Antibody Fv variants against an HTH arsR-type protein

The target is an HTH arsR-type domain-containing protein from Cyanobacteriota.

Target sequence: MQSISPTIISGFHALSDPLRITILELLREQELCVCELGEALGVTGSKLSFHLKTLKDAGLVRSRQEGRWIYYGLNLAQFVALEQYLSEYRRFSQILPARPCT

Starting Fv: VH: QVQLVQSGAEVKKPGASVKVSCKGSGYNFSLGPIHWVRQAPGQRLEWIGEIFPYGQFAYYNQKFKGRVTLTVDISASTAYMELSSLRSEDTAVYYCARLFQNARTGEVSMVWGQGTLVTVSS VL: DVVMTQSPLSLPVTPGEPASISCRSSQSLLNSDGKNFLNWYLQKPGQSPQLLIYGGSNRASGVPDRFSGSGSGTDFTLKISRVEAEDVGVYYCMQELGYTHTFGQGTKVEIK

Predicted structure:
């Protein structure tokens, strides 16, 4: 049994939310600040900061500060890691038959 | 500039269904949740549910389990609330709403539809 | 389910005097990042509701500074420093900790 990165579980947990998925969709082509995300999503900055923290702790986004502004962008390396985890299930061409229950 | 405009009043018989529409303008309708709230005459506000247009994922008040369905038509910029198996206690004004935050000023407001009276009577 | 309890349910006031409304939650609305997910709404007679306070203490756009919210966790207060005639209506607290929300019973504020 292979060891699993701690961020695999947190990654899938962070993806399991409609607001967080919408945040990621907005970040697909550009970095955005919290105010821009809040305006687009119709949520307050305080509610948004909770979700951004969840995404950041899961490694799905990174932040950088420029002056007084904090910008968020995708961390594509984590998306690759999650994709690779899922693809391991597809690489098994044979699955051992179950033992009879006793 | 930003508006939510609801469909007109409806009169329904017990056991029927009603579908209330909420058309948004002035913003990207595919983003952020639309909330639904109702108020029976002389009663408190009651939250019905919210829907995220992307993926059409909805959360519901358990009280309405199995009777309410929230949907969106993104191409028409319209959200819908359908309530089935109507009862007289479902007589209420139904509202849709969405929160807005101005990126430049930080100002927060909530835009409400004008309300849709649904009357359930025999 | 998070239960929201307001008091008083009816609050007659004289214009110019302060008013205070209490809201209690059956569980903490304080998130892990130190934010409270409690809103206050006013519904004036014959109108749609309007947002007054979000996040426990932040005034919404256009809300006069005579309105203030305070409290944290399970206990929250809305204060009106000097009630005006236009402030009559029903005040609601609402929790939004997750994606399922709960209103309080409402507090009807009316002139004397």
């Amino acid at each position: 049994m292979q060891s699993i990165s701690p961020t695999i579980i947190s990654g899938f947990h962070a993806l399991s939310d409609p607001l967080r998925i919408t945040i990621l969709e907005l970040l697909r082509e550009q970095e955005l600040c919290v105010c821009e995300l809040g305006e687009a999503l119709g949520v307050t900055g305080s509610k948004l900061s909770f979700h951004l923290k969840t995404l950041k702790d899961a490694g799905l986004v990174r932040s950088r500060q420029e002056g007084r502004w904090i910008y968020y962008g995708l961390n594509l390396a984590q998306f690759v890691a999650l994709e690779q985890y899922l693809s391991e299930y597809r690489r098994f061409s044979q699955i051992l038959p179950a033992r009879p229950c006793t | 500039q930003v508006q939510l405009v609801q469909s007109g009043a409806e009169v329904k018989k017990p056991g029927a269904s009603v579908k209330v529409s909420c058309k948004g303008s002035g913003y990207n309708f595919s983003l952020g949740p639309i909330h639904w709230v109702r108020q029976a005459p002389g009663q408190r506000l009651e939250w019905i549910g919210e829907i995220f247009p992307y993926g059409q994922f909805a959360y519901y008040n358990q009280k309405f389990k199995g009777r309410v369905t929230l949907t969106v038509d993104i191409s028409a910029s319209t959200a819908y609330m359908e309530l089935s198996s109507l009862r007289s206690e479902d007589t209420a004004v139904y509202y849709c709403a969405r929160l807005f935050q101005n990126a430049r000023t930080g100002e927060v407001s909530m835009v409400w539809g004008q309300g849709t009276l649904v009357t359930v009577s025999s | 389910d998070v239960v929201m309890t307001q008091s008083p349910l009816s609050l007659p006031v004289t214009p110019g005097e302060p008013a205070s409304i209490s809201c209690r939650s059956s569980q903490s609305l304080l998130n892990s990042d130190g934010k409270n997910f409690l809103n206050w709404y006013l519904q004036k007679p014959g109108q749609s509701p309007q947002l007054l306070i979000y996040g426990g203490s932040n005034r919404a756009s256009g809300v006069p500074d005579r309105f203030s919210g305070s409290g944290s966790g399970t206990d929250f207060t809305l204060k009106i420093s000097r009630v005006e005639a236009e402030d009559v209506g029903v005040y609601y607290c609402m929790q939004e900790l997750g994606y399922t929300h709960t209103f309080g019973q409402g507090t009807k504020v009316e002139i004397k």

All structures and binding outcomes here are computed predictions, not measurements.

1. Heavy-chain Gln101Val (each chain is numbered sequentially) replaces a CDR-H3 glutamine that hydrogen-bonds to the backbone of target Gly45. The variant is predicted to bind better than the starting Fv. Valine rests against target Gly38, while heavy-chain Leu99 loses contact with target Thr44. A compact nonpolar group probably suits the helix surface that glycine leaves exposed. This variant becomes the template, the best design so far and the basis for further replacements.

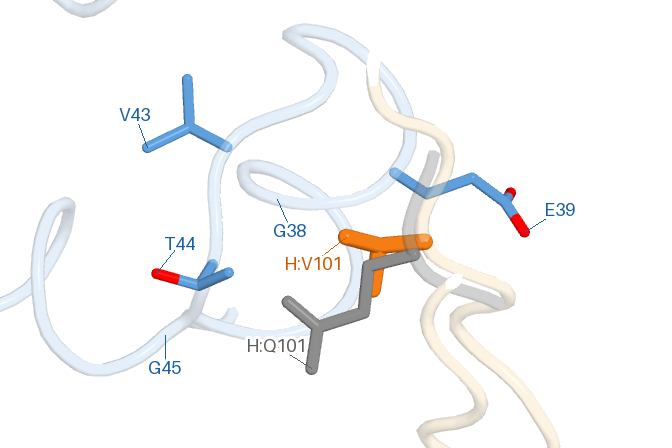
Heavy-chain Gln101Val, with the old side chain gray, the new one orange, and target Gly38, Glu39, Val43, Thr44 and Gly45 blue. The close-ups each come from a single predicted structure, whose polar contacts are dashed; the discussion ignores those that don't recur across predictions.

2. Heavy-chain Val101Thr and light-chain His101Asn change the valine on target Gly38 and a CDR-L3 histidine that grazes target Lys47. This form is predicted to perform far worse than the template. It cannot be placed reliably on the target. Threonine adds polarity to valine's shape, which may be unwelcome here, but the light-chain replacement could equally be responsible.

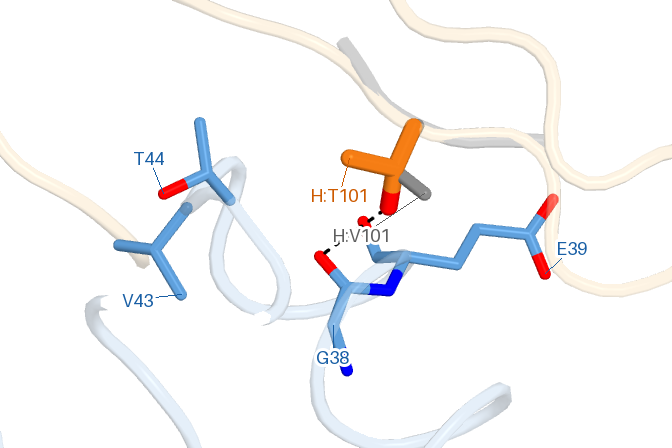
Heavy-chain Val101Thr with target Gly38, Glu39, Val43 and Thr44.

3. Heavy-chain Val101His and Asn102Pro alter the same valine and its neighbour, which lightly contacts target Glu39. The Fv carrying both underperforms the template in predicted binding. Histidine still meets target Gly38, proline stays near Glu39, and heavy-chain Leu99 regains target Thr44. These contacts do not explain the loss, though proline may restrict the loop unfavorably.

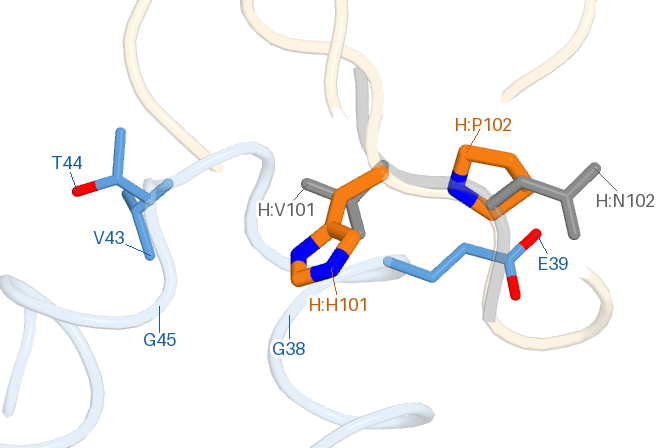
Heavy-chain Val101His and Asn102Pro with target Gly38, Glu39 and Thr44.

4. Light-chain Tyr54Asn replaces a framework tyrosine lying against target Thr44. The variant is expected to bind worse than the template. Asparagine only skims target Thr44 and Gly45, which suggests that a short amide cannot cover this end of the target loop as the ring does.

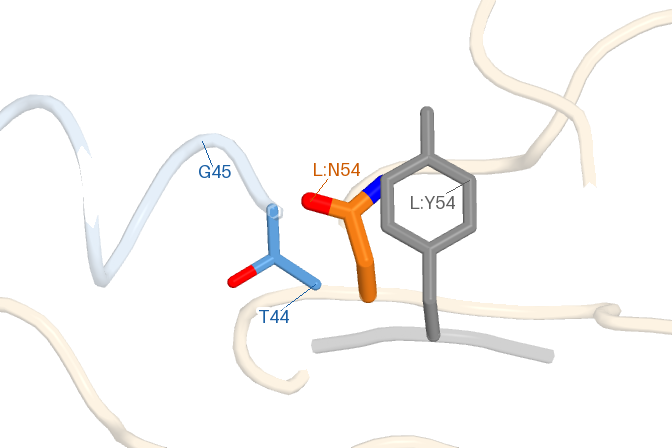
Light-chain Tyr54Asn beside target Thr44 and Gly45.

5. Heavy-chain Ala103Asn changes a CDR-H3 alanine that sits against target Cys35 and Glu39 and hydrogen-bonds to Glu39 through its own backbone. As modelled, this form performs worse than the template. Asparagine touches both residues and also bonds to Glu39, so the contacts offer no clear cause. A larger polar group may be harder to accommodate against this helix.

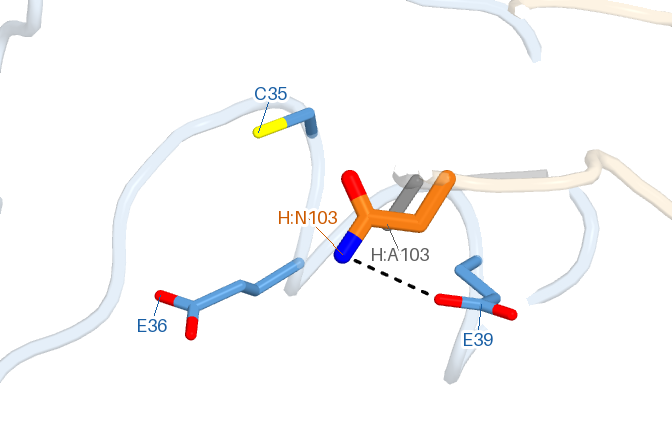
Heavy-chain Ala103Asn with target Cys35, Glu36 and Glu39.

6. Heavy-chain Phe52Pro and Leu99Tyr replace a CDR-H2 ring on target Pro18 and Leu19 and a CDR-H3 leucine on target Gly42 and Val43. The resulting Fv falls far below the template in predicted binding. No dependable binding geometry emerges. Proline could distort CDR-H2 and tyrosine could crowd the target loop, but their effects cannot be separated.

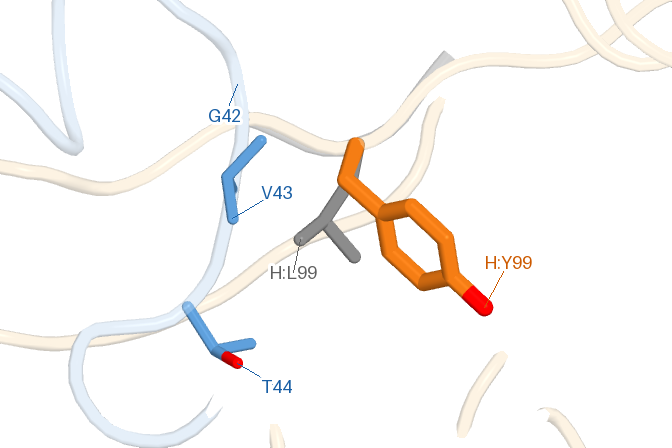
Heavy-chain Leu99Tyr, laid onto the template's pose, with target Gly42, Val43 and Thr44.

7. Heavy-chain Gly32Trp replaces a CDR-H1 glycine in marginal contact with target Leu41. The variant is predicted to bind far worse than the template. Its position on the target is uncertain. The likely reason is steric: CDR-H1 approaches the end of a target helix here, leaving little room for an indole ring.

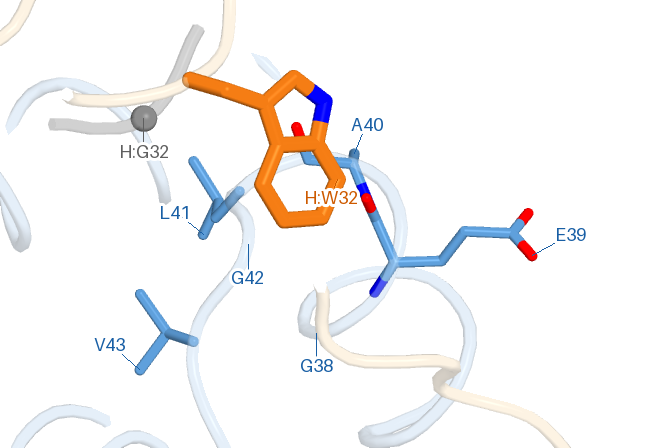
Heavy-chain Gly32Trp, laid onto the template's pose, with target Gly38 through Val43.

8. Heavy-chain Val101Met and Asn102Asp come with light-chain Asn31Tyr. The valine meets target Gly38, and the asparagines brush target Glu39 and Phe50, respectively. This form is computed to perform worse than the template. Methionine reaches target Gly38 and Thr44, and tyrosine covers Ser49 and Phe50. Heavy-chain Leu99 also gains target Thr44, and light-chain Phe37 gains Phe50. However, aspartate puts a negative charge near target Glu39, and repulsion may outweigh the added packing.

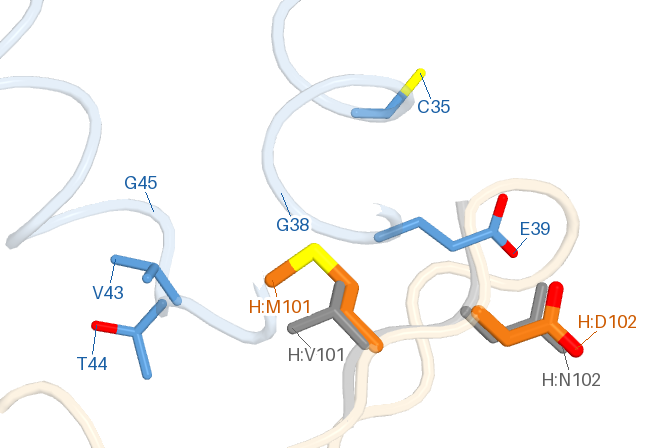
Heavy-chain Val101Met and Asn102Asp with target Cys35, Gly38, Glu39 and Thr44.

9. Heavy-chain Val101Asp and light-chain Phe37Thr change the valine on target Gly38 and a CDR-L1 ring against target Lys47. The Fv carrying them greatly underperforms the template in predicted binding. The model finds no trustworthy placement. A carboxylate near target Glu39 is plausibly costly, although the threonine may contribute too.

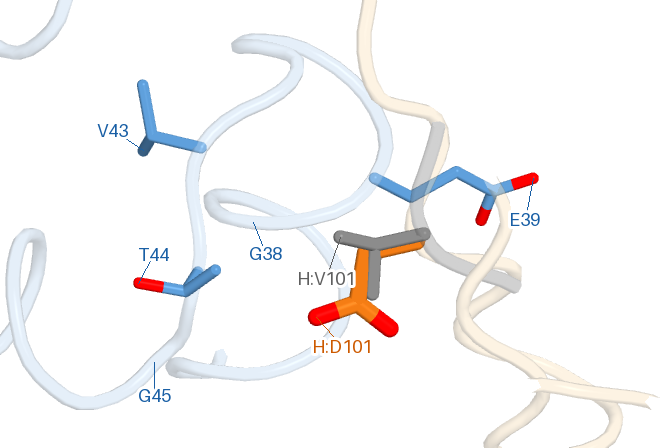
Heavy-chain Val101Asp with target Gly38, Glu39 and Val43 through Gly45.

10. Heavy-chain Arg98Asn accompanies light-chain Tyr99Phe. In the starting complex, the CDR-H3 arginine hydrogen-bonds to the backbone of target Ala40, while the CDR-L3 tyrosine bonds to target Asp17 and His51 and touches Leu19. The variant is expected to bind far worse than the template. Its contacts cannot be assigned with confidence. Asparagine lacks arginine's reach and phenylalanine lacks the hydroxyl, so either may remove a polar anchor.

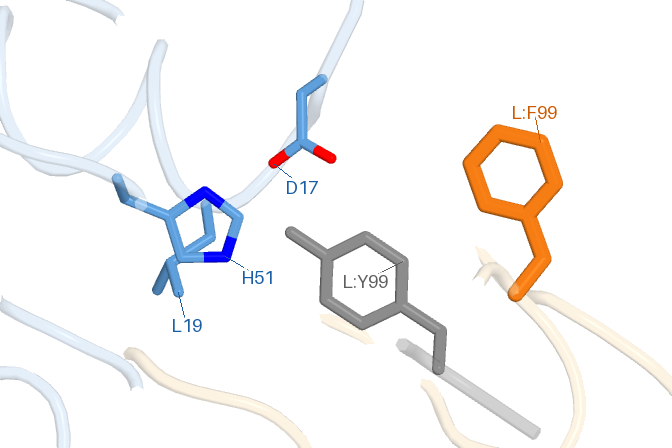
Light-chain Tyr99Phe with target Asp17, Leu19 and His51.

11. Heavy-chain Pro33Ala and light-chain Lys35Asn replace a CDR-H1 proline just reaching target Leu41 and a CDR-L1 lysine against target Ser46. This form is predicted to perform better than the template and takes its place. Asparagine keeps the Ser46 contact. Heavy-chain Ala33 and Gly32 now make backbone-to-backbone hydrogen bonds with target Leu41 and Ala40, respectively. Heavy-chain Phe52 trades target Pro18 for Leu41 and Val43, and heavy-chain Tyr54 leaves target Ile21 and Glu25. Removing proline frees a backbone NH, which may help CDR-H1 engage the helix end, though neither replacement is tested alone.

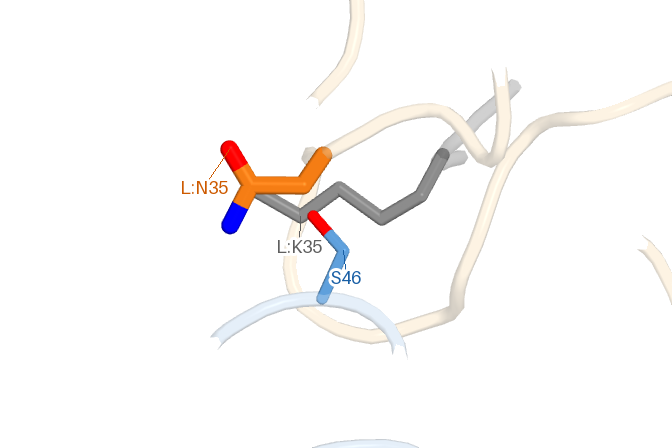
Light-chain Lys35Asn beside target Ser46.

12. Heavy-chain Ala103His and light-chain Tyr99Lys change the alanine now on target Glu36 and Glu39 and the tyrosine that bonds to target Asp17 and rests against His51. This Fv underperforms the template in modelled binding. Histidine adds target Cys35 and bonds to Glu39, while lysine forms a salt bridge with Asp17. Target Thr44 gains a bond from light-chain Glu96 but loses light-chain Tyr54. The new polar contacts may not repay the lost aromatic packing, or histidine may be too bulky.

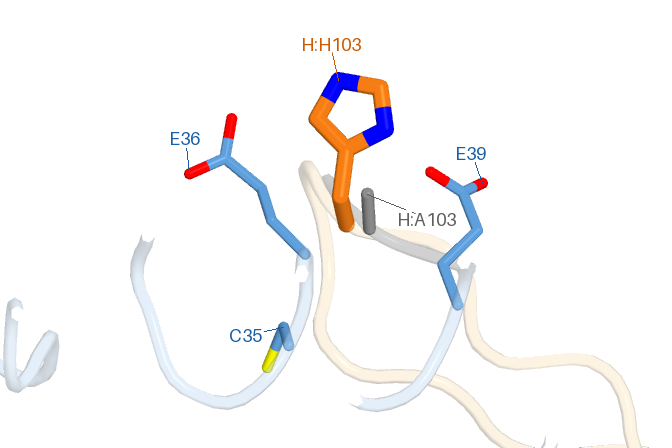
Heavy-chain Ala103His with target Cys35, Glu36 and Glu39.

13. Heavy-chain Phe52Leu and Tyr54Asn replace CDR-H2 rings, the former on target Leu19, Leu41 and Val43, the latter on Thr22 and Leu26. The variant is predicted to bind worse than the template. Leucine contacts target Pro18 and Leu19, asparagine makes no lasting contact, and heavy-chain Phe57 exchanges target Leu19 and Thr22 for Ile21. The smaller side chains probably cover this largely hydrophobic patch less well.

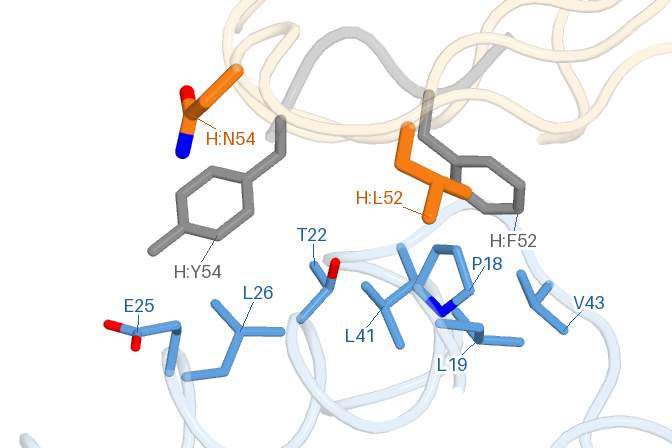
Heavy-chain Phe52Leu and Tyr54Asn with target Pro18, Leu19, Thr22, Leu26, Leu41 and Val43.

14. Heavy-chain Asn102Arg joins light-chain Phe37Arg and Gly98Arg. The asparagine grazes target Cys35 and Glu39, the phenylalanine lies on target Lys47 and Phe50, and the glycine's backbone bonds to Lys47. This form is computed to perform far worse than the template. Heavy-chain Arg102 scarcely reaches target Glu39. Light-chain Arg37 meets target Ser46 and Lys47, and light-chain Arg98 touches Phe50 but loses the backbone bond. Although heavy-chain Glu50 gains a salt bridge to target Lys47, extra positive charge around that lysine is probably unfavorable.

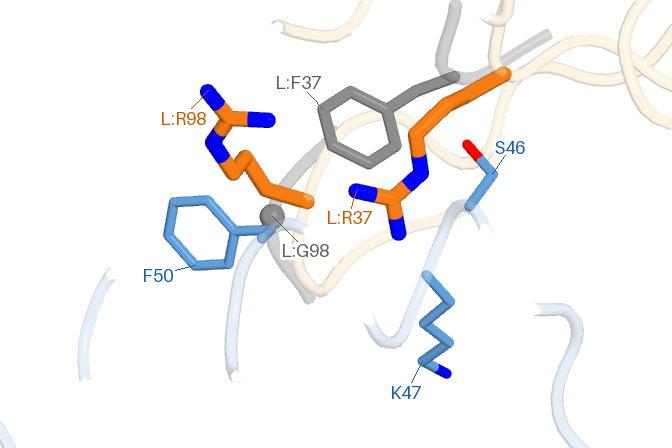
Light-chain Phe37Arg and Gly98Arg with target Ser46, Lys47 and Phe50.

15. Heavy-chain Ala33Gln and Phe52Tyr come with light-chain Phe37Ser. The alanine bonds to the backbone of target Leu41, the heavy-chain ring contacts target Leu19, Leu41 and Val43, and the light-chain ring covers target Lys47 and Phe50. This Fv outperforms the template in predicted binding, and all three replacements are kept. Glutamine bonds to the backbone of target Gly42, tyrosine retains Leu19 and Val43, and serine only brushes Ser46. Heavy-chain Glu50 gains a salt bridge to target Lys47, and light-chain Asn35 takes over from Asn31 in bonding to target Ser49. Serine may leave room for that salt bridge without adding positive charge, but no single replacement can be credited.

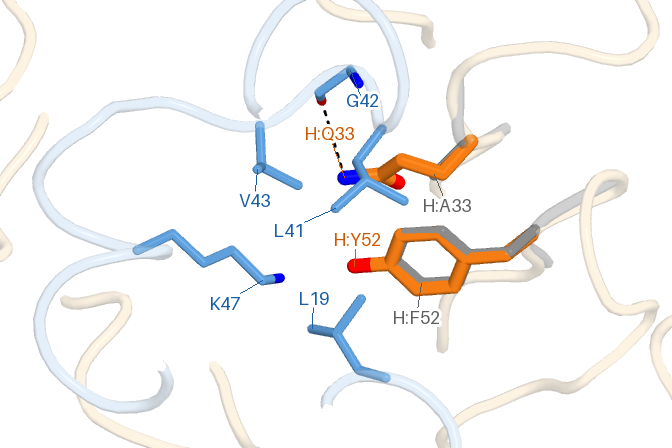
Heavy-chain Phe52Tyr and Ala33Gln with target Leu19, Leu41, Gly42, Val43 and Lys47.

Variant 15 is the best overall, carrying heavy-chain Pro33Gln, Phe52Tyr and Gln101Val and light-chain Lys35Asn and Phe37Ser. It is predicted to bind far better than the starting Fv, with moderate confidence in the modelled interface.

Final Fv: VH: QVQLVQSGAEVKKPGASVKVSCKGSGYNFSLGQIHWVRQAPGQRLEWIGEIYPYGQFAYYNQKFKGRVTLTVDISASTAYMELSSLRSEDTAVYYCARLFVNARTGEVSMVWGQGTLVTVSS VL: DVVMTQSPLSLPVTPGEPASISCRSSQSLLNSDGNNSLNWYLQKPGQSPQLLIYGGSNRASGVPDRFSGSGSGTDFTLKISRVEAEDVGVYYCMQELGYTHTFGQGTKVEIK

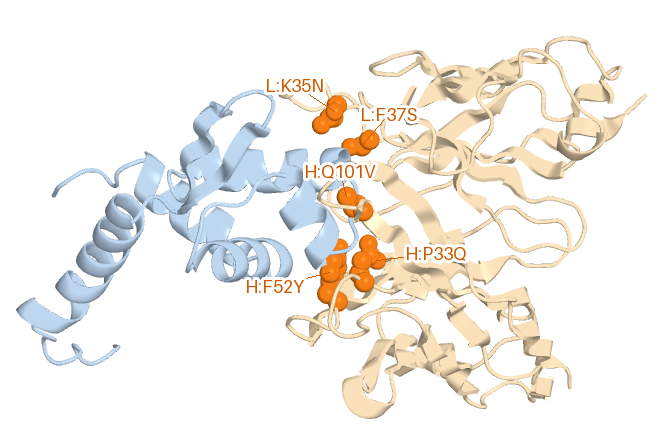
The final complex, with the target pale blue, the Fv pale orange and side chains that differ from the start as orange spheres.

The predictions favor a close fit along target Glu36 to Thr44. Single replacements give the clearest evidence, supporting glycine at heavy-chain 32, compact nonpolar valine at heavy-chain 101, small alanine at heavy-chain 103 and a tyrosine ring at light-chain 54.

Combined replacements suggest the rest. Heavy-chain 33 does well with a residue able to hydrogen-bond to the target backbone at Leu41 or Gly42, and heavy-chain Arg98 and Leu99 seem best retained. Aromatics at heavy-chain 52 and 54, alongside the unchanged Phe57 and Tyr59, cover target Pro18, Leu19, Thr22, Leu26 and Val43. Light-chain Tyr99 offers target Asp17 both a ring and a hydroxyl, short polar CDR-L1 residues meet target Ser46 and Ser49, and heavy-chain Glu50 pairs with target Lys47. Light-chain 37 need not be aromatic.

The predictions disfavor bulk at heavy-chain 32 and, less certainly, acidic residues near target Glu39, arginines around target Lys47, proline at heavy-chain 33, 52 or 102, and loss of the CDR-H2 rings. Extra contacts alone do not ensure better predicted binding.